A phenylalanine on a surface helix, facing a neighboring strand and the loop that leads into it, was the most distinctive residue of this site on a PaaI family thioesterase from Ferrovibrio. The binder was a helical miniprotein of 77 residues. All structures and binding effects here were computed, not measured, and may be mistaken.

Target sequence: MSVRFDASLEGWVGPFAQALIDQTAFHRWAGLELLSLASGRAEVGFTAQGEMLVFGKYVHGGVLNGLLEPPALLALLGQMREDESAMTVDVHLQHIRSVLAGERVTMTGTLLKRGRSVAFCDVTARVGDTICTTARITKTIQSKAS

Starting binder sequence: SEIARNLAEALKRYSSKEAAIDYLIAAYRLFMIDQRLAGVDDEEAVEEFKRILLEVLREWSGGDEEAYEILRRVLNQ

Modelled complex:
Amino acid sequence: MSVRFDASLEGWVGPFAQALIDQTAFHRWAGLELLSLASGRAEVGFTAQGEMLVFGKYVHGGVLNGLLEPPALLALLGQMREDESAMTVDVHLQHIRSVLAGERVTMTGTLLKRGRSVAFCDVTARVGDTICTTARITKTIQSKAS
Amino acid sequence: SEIARNLAEALKRYSSKEAAIDYLIAAYRLFMIDQRLAGVDDEEAVEEFKRILLEVLREWSGGDEEAYEILRRVLNQ
Repeated sequence: MSVRFDASLEGWVGPFAQALIDQTAFHRWAGLELLSLASGRAEVGFTAQGEMLVFGKYVHGGVLNGLLEPPALLALLGQMREDESAMTVDVHLQHIRSVLAGERVTMTGTLLKRGRSVAFCDVTARVGDTICTTARITKTIQSKAS
Repeated sequence: SEIARNLAEALKRYSSKEAAIDYLIAAYRLFMIDQRLAGVDDEEAVEEFKRILLEVLREWSGGDEEAYEILRRVLNQ
């Protein structure tokens, strides 16, 4: 399993992105995989299976609510300093089509803009070319102001 | 511990000591961010991560001296 990292990313970003996927229990539970990472863009995947399914048939919408957050942070990482952190303050999302058992979901996070202390991100979850869920996510950025 | 097992599993992906250390530094930073958000004192969090990391390095490194050398490198960020 090979992650595509853009060459322009600072050296700390790749390892941190991978640790965020590997070391967070919710991400492991979902089987999240980091697929690609660039400044302002990230791709993350998972397969719809197991306890995330309602009646064994489709992904619970609340699971998708949670899984749409990592792609947004990952898209922002390349424009953060190593000593910064970010927290979500707002999520607006629409579940457009169900994600069915066994389907492979690809989520694309895109940084729309980073200001001094606020970042605006979009995330789109797709099965193949079909859009299943979209989200707009606003994050605040905290600095260990040194 | 569960965190130690997760770190040990992730380290299997890295064939070089330097890449593994880069990952461990990143995991340490993530751990500290999470502990601060949970209201844990920095000294307490650092000591906890030190215990976790020694558990991993005891099995992963070539001996105690190397394990403590790596520990110092990771925590001196």

That phenylalanine was F16. The binder's second helix laid A26, L30 and I33 against it, flanked by Y23 on the target's Q18, A19, D22 and Q23 and by R29 in a salt bridge with the target's E82. From the first helix, E2 and N6 met the target's R28, N6 and L7 its Q23, and R13 its D22. This was the initial working design, and each new design was made from, and compared with, the best so far.

Y23F/R29K/L30Y/R36E was far inferior by the score, and the binder could not be placed reliably. Binder Y23 lost the hydroxyl that had bonded to the target's D22 and Q23, while a bulkier ring replaced L30 against the target's F16, A19 and L20. Either could have outweighed removing the repulsion between binder R36 and target K144.

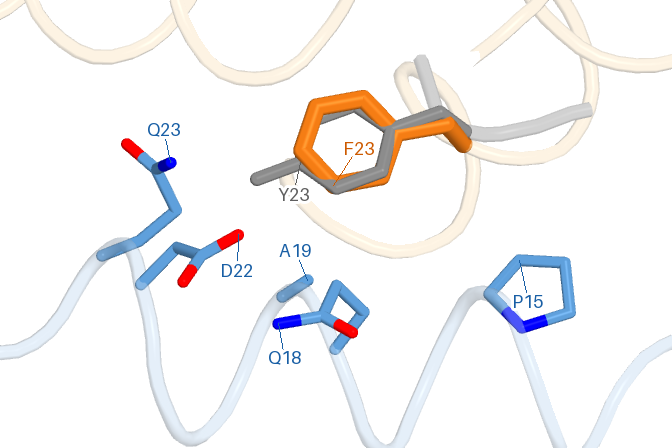
Binder Y23F beside target P15, Q18, A19, D22 and Q23, with the old side chain gray, the new one orange and target residues blue. Dashes in these pictures mark polar contacts in a single prediction; the text counts only contacts that most of the models share.

I33V underperformed in silico. Isoleucine had rested against the target's F16, whereas valine, one carbon smaller, made no lasting contact, suggesting that this position needed reach.

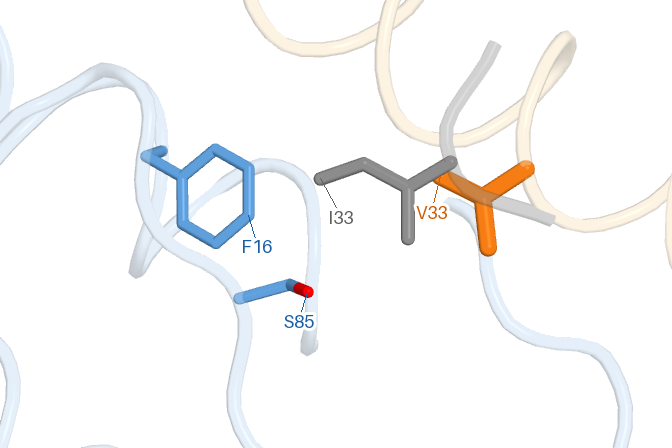
Binder I33V near target F16 and S85.

With E2D/N6W/Y23V/A27K, the modelled interaction got much weaker, and no dependable complex emerged. Valine could not reproduce the hydrogen bonds of binder Y23, and lysine put a long, charged chain where binder A27 had just reached the target's A19. Both of the binder's partners for target R28 changed too, so the cause stayed open.

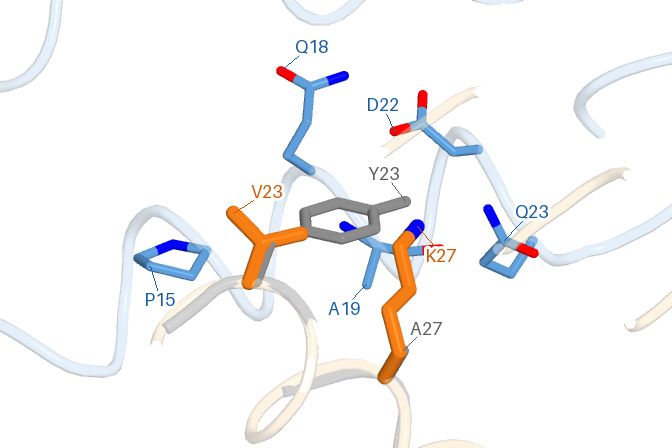
Binder Y23V/A27K laid onto the earlier design's pose, with target P15, Q18, A19, D22 and Q23.

A26G was computed to be strongly unfavorable and left the binding mode uncertain. The alanine methyl had sat against the target's P15 and F16. Glycine removes that packing and tends to loosen a helix, and in this background either may have mattered.

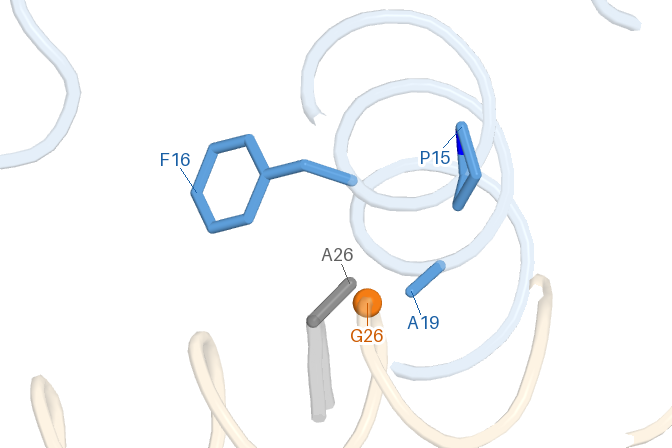
Binder A26G next to target P15, F16 and A19.

E2R/I3A/I33F/E59D was inferior by the score. Arginine at binder position 2 replaced a salt bridge to the target's R28 with a glancing approach between like charges. Binder F33 lay against the target's S85 instead of F16, although the accompanying mutations obscured what that shift cost.

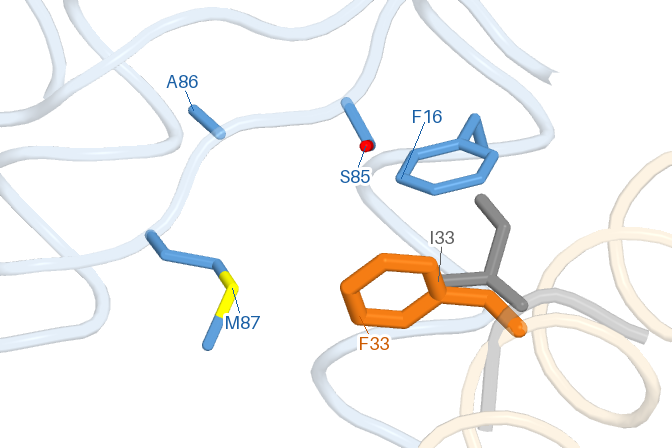
Binder I33F with target F16, S85, A86 and M87.

E2A/R13W/R29A/L37Q underperformed badly in silico, yielding no trustworthy arrangement of the chains. It removed the binder side chains that had paired with the target's R28, D22 and E82, and the combined loss of these salt bridges was a plausible cause.

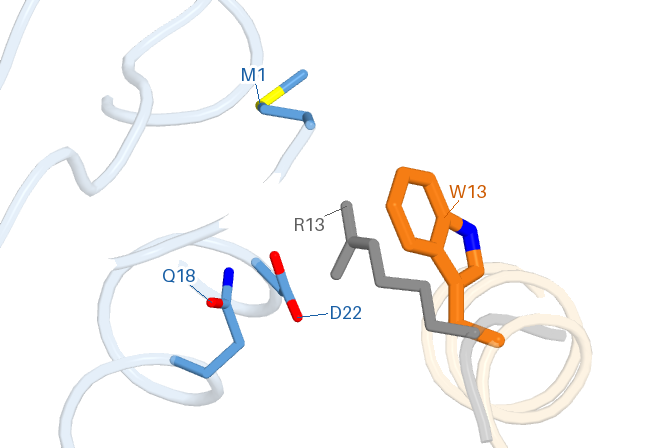
Binder R13W laid onto the earlier design's pose, with target M1, Q18 and D22.

R29Q made the modelled interaction weaker. The glutamine hydrogen-bonded to the target's K144 but gave up the salt bridge and packing with its E82. Binder Y23 gained contact with target P15, while binder E2 and N6 lost their hold on the target. The arginine probably helped set the position of the whole binder.

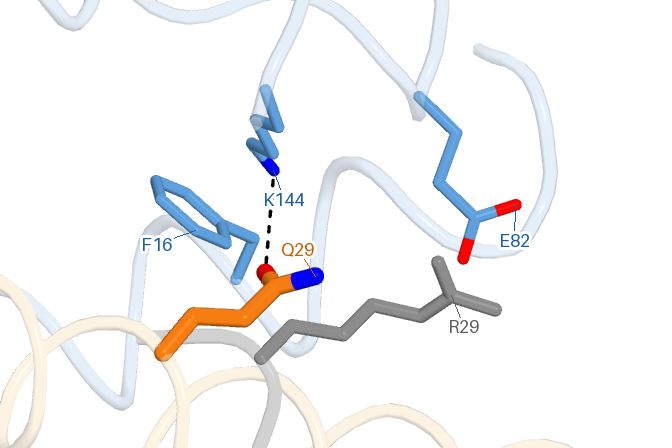
Binder R29Q among target F16, E82 and K144.

I33Y outperformed the starting binder by a wide margin in silico and became the working design. Like isoleucine, tyrosine touched the target's F16, but it also lay against S85 and hydrogen-bonded to the backbone of A86 in the target's strand. Binder R29 now reached F16 as well, though binder E2 lost its salt bridge. Phenylalanine could make no such hydrogen bond, which suggested that the hydroxyl anchored the ring.

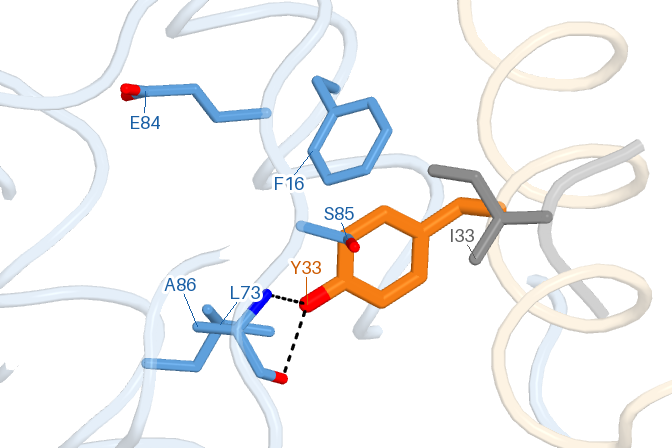
Binder I33Y with target F16, L73, E84, S85 and A86.

E44A was computed to be very unfavorable. Neither residue at this position in the binder's third helix engaged the target, so the contacts offered no explanation.

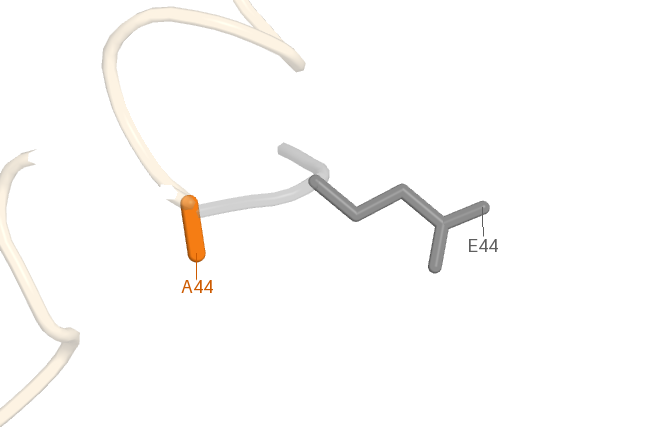
Binder E44A, with no target residue close enough to draw.

L57F proved far inferior by the score, and its placement on the target was unreliable. The leucine, also in the third helix, had made no persistent target contact. A larger ring may have disturbed the binder's own packing.

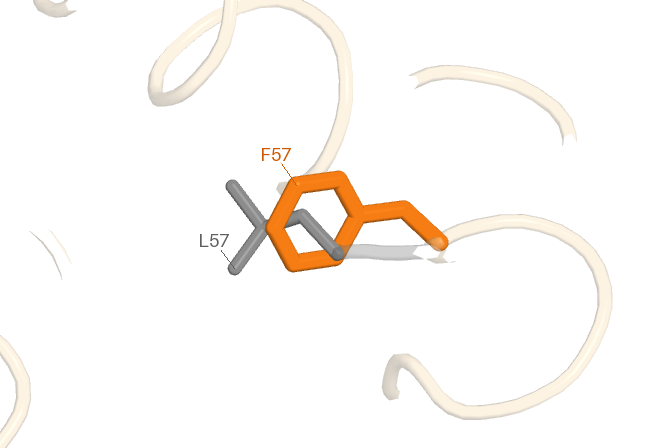
Binder L57F laid onto the earlier design's pose, with no target residue close enough to draw.

For L7S/D22L/A27F/R36T, the modelled interaction got much weaker. Binder F27 reached the target's Q23, but serine kept little of the leucine's packing on that residue, and binder N6 lost its backbone hydrogen bond to it. Binder L22 and T36 only grazed the target. The rearrangement around Q23 may have cost more than a restored salt bridge from binder E2 repaid.

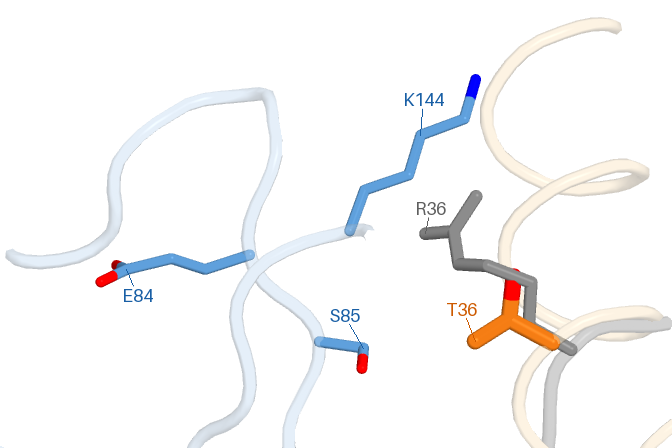
Binder R36T near target E84, S85 and K144.

N76D underperformed severely in silico. It added a negative charge near the end of the binder's fourth helix, where neither side chain held on to the target, and the contacts did not account for the loss.

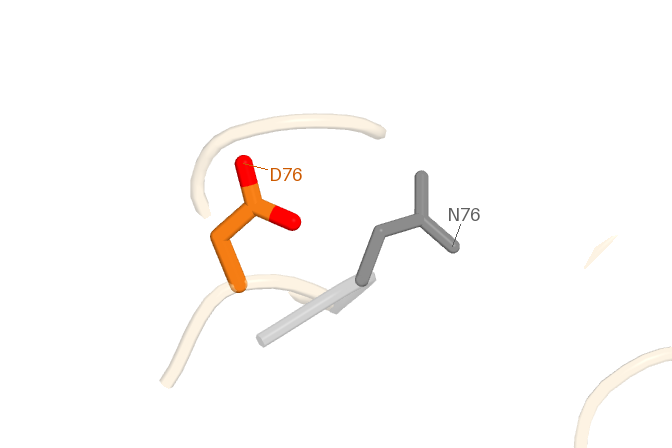
Binder N76D, with no target residue close enough to draw.

I3K/L7W/Y23F/Y33W was computed to be highly unfavorable. Binder W33 spread across the target's F16, L73, L77, M80, S85 and A86, and binder W7 added contact with target A19. Yet the hydrogen bonds from both binder tyrosines and from the backbone of N6 disappeared. Extra hydrophobic contact apparently did not compensate, though no single mutation could be blamed.

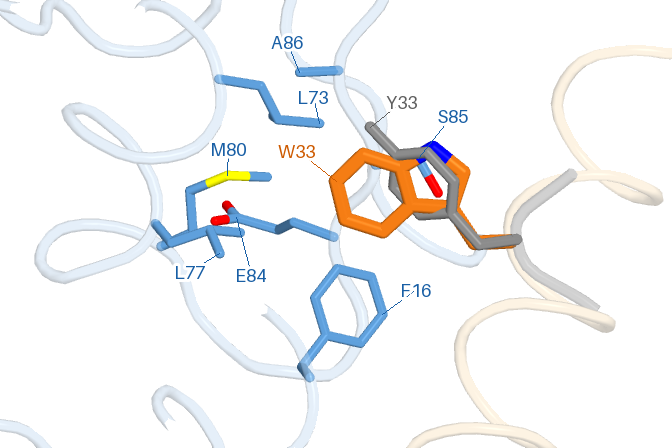
Binder Y33W with target F16, L73, L77, M80, E84, S85 and A86.

R5E/A19E/A26G/I70V was superior by the score and was carried forward as the working design. Binder E5, E19 and V70 made no regular target contact, G26 only brushed the target's P15, F16 and A19, and binder R29 gained packing against target W12. Since A26G alone had been damaging before Y33 was present, its effect may have depended on context, or the other mutations may have offset it. None could be credited individually.

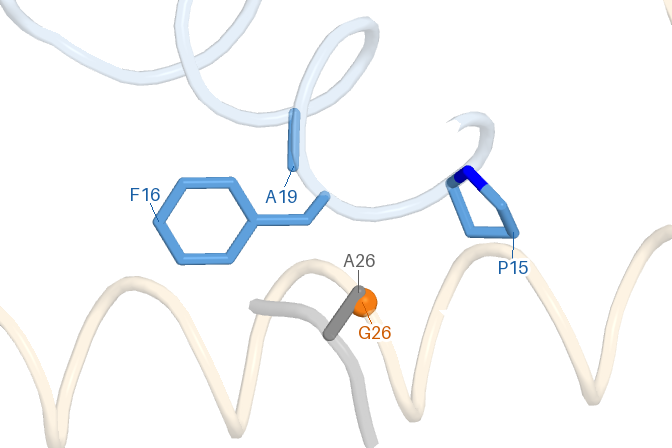
Binder A26G beside target P15, F16 and A19.

N6K/R13Y/Y33S/R36E left the modelled interaction far weaker, without a well-defined complex. Serine was presumably too short to replace binder Y33, which by now touched the target's L73 as well. The binder also lost the charge that paired R13 with target D22, and a glutamate stood beside the target's acidic loop, where R36 had bonded to the backbone of E84.

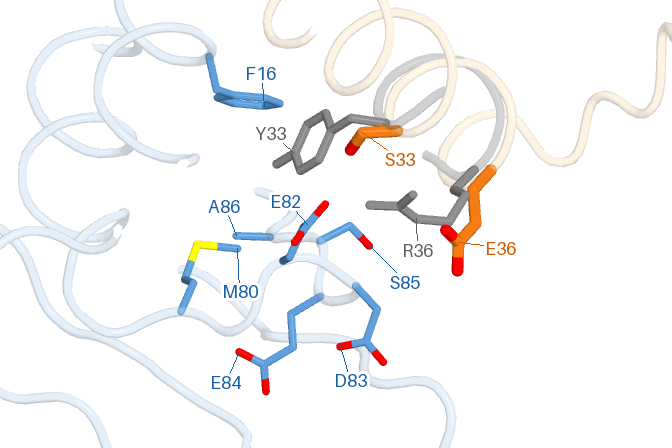
Binder Y33S/R36E laid onto the earlier design's pose, with target F16, M80, E82, D83, E84, S85 and A86.

I3Q was about neutral by the score and was not kept. Both side chains merely skimmed the target's Q23, consistent with a peripheral position.

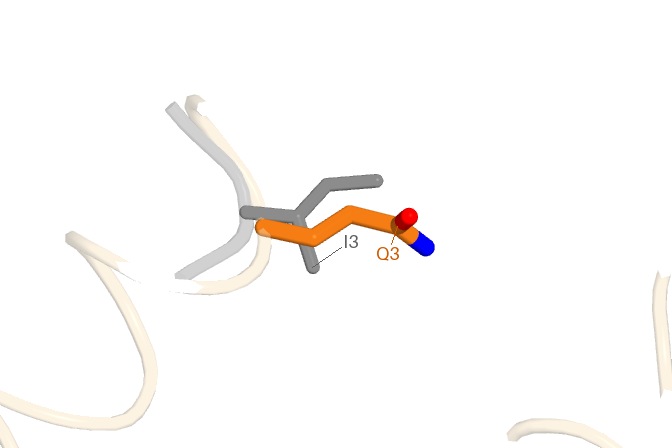
Binder I3Q, with no target residue close enough to draw.

Y23N was computed to be sharply unfavorable. The asparagine still hydrogen-bonded to the target's D22 and Q23 but lost the ring's packing against Q18, A19 and D22. The binder's first helix also changed its contacts, with L7 leaving target Q23 and N6 leaving target R28, while A10 and E9 took their places. Hydrogen bonding alone seemed insufficient at this position.

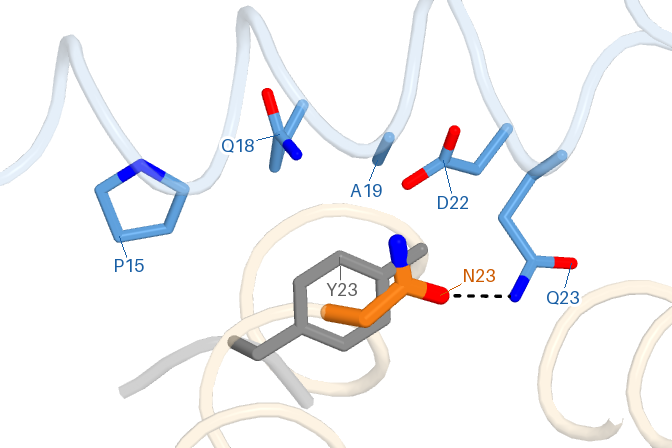
Binder Y23N with target P15, Q18, A19, D22 and Q23.

R13L/G26A/R36F/L37R fell far short of the working design in silico. Binder A26 regained packing on the target's P15 and F16, and binder F36 traded the backbone bond to target E84 for contact with S85, Q142 and K144. However, binder L13 lost both the target's Q18 and the salt bridge to D22, and binder R37 kept little of the leucine's contact with target M87. These losses probably outweighed the gains.

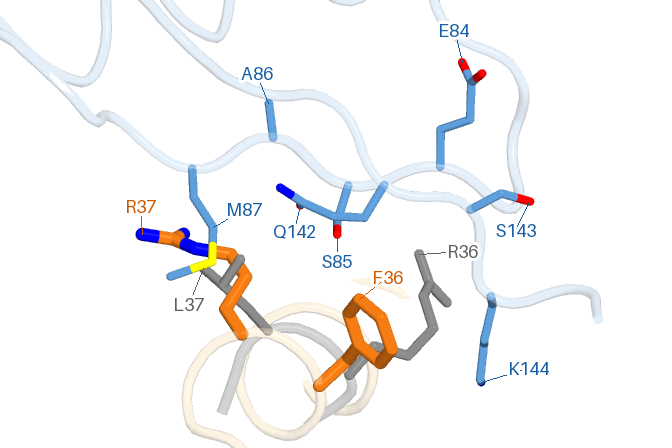
Binder R36F/L37R with target E84, S85, A86, M87, Q142, S143 and K144.

The best design overall was therefore R5E/A19E/A26G/I33Y/I70V, far superior to the start by the score and with a confidently predicted interface.

Final binder sequence: SEIAENLAEALKRYSSKEEAIDYLIGAYRLFMYDQRLAGVDDEEAVEEFKRILLEVLREWSGGDEEAYEVLRRVLNQ

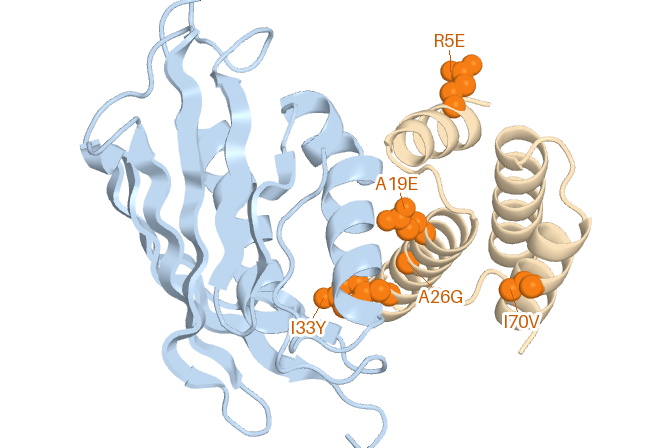
The whole final complex, with the target pale blue, the binder pale orange and side chains that differ from the start as orange spheres.

For this target, the predictions favored two binder tyrosines, each combining ring packing with hydrogen bonding. Y33, the clearest single gain, spanned the target's F16, L73 and S85 and bonded to the backbone of A86, while Y23 covered its Q18 and A19 and bonded to D22 and Q23. Between them, binder L30 supplied an aliphatic surface for target F16, A19 and L20, and position 26 stayed small, with glycine succeeding only in combination. Binder R29 suited the target's E82, W12 and F16, offering both a positive charge and a long chain to pack.

On less direct evidence, the predictions also favored keeping binder R13 for target D22, R36 for the backbone of E84, L37 for M87, and N6 and L7 around Q23. They argued against shortening position 33, neutralizing R29, or sacrificing either tyrosine's ring or hydroxyl, even for more hydrophobic contact. Nor was it safe to assume that residues away from the target were free to change, since mutations at binder E44, L57 and N76 each carried a large computed cost.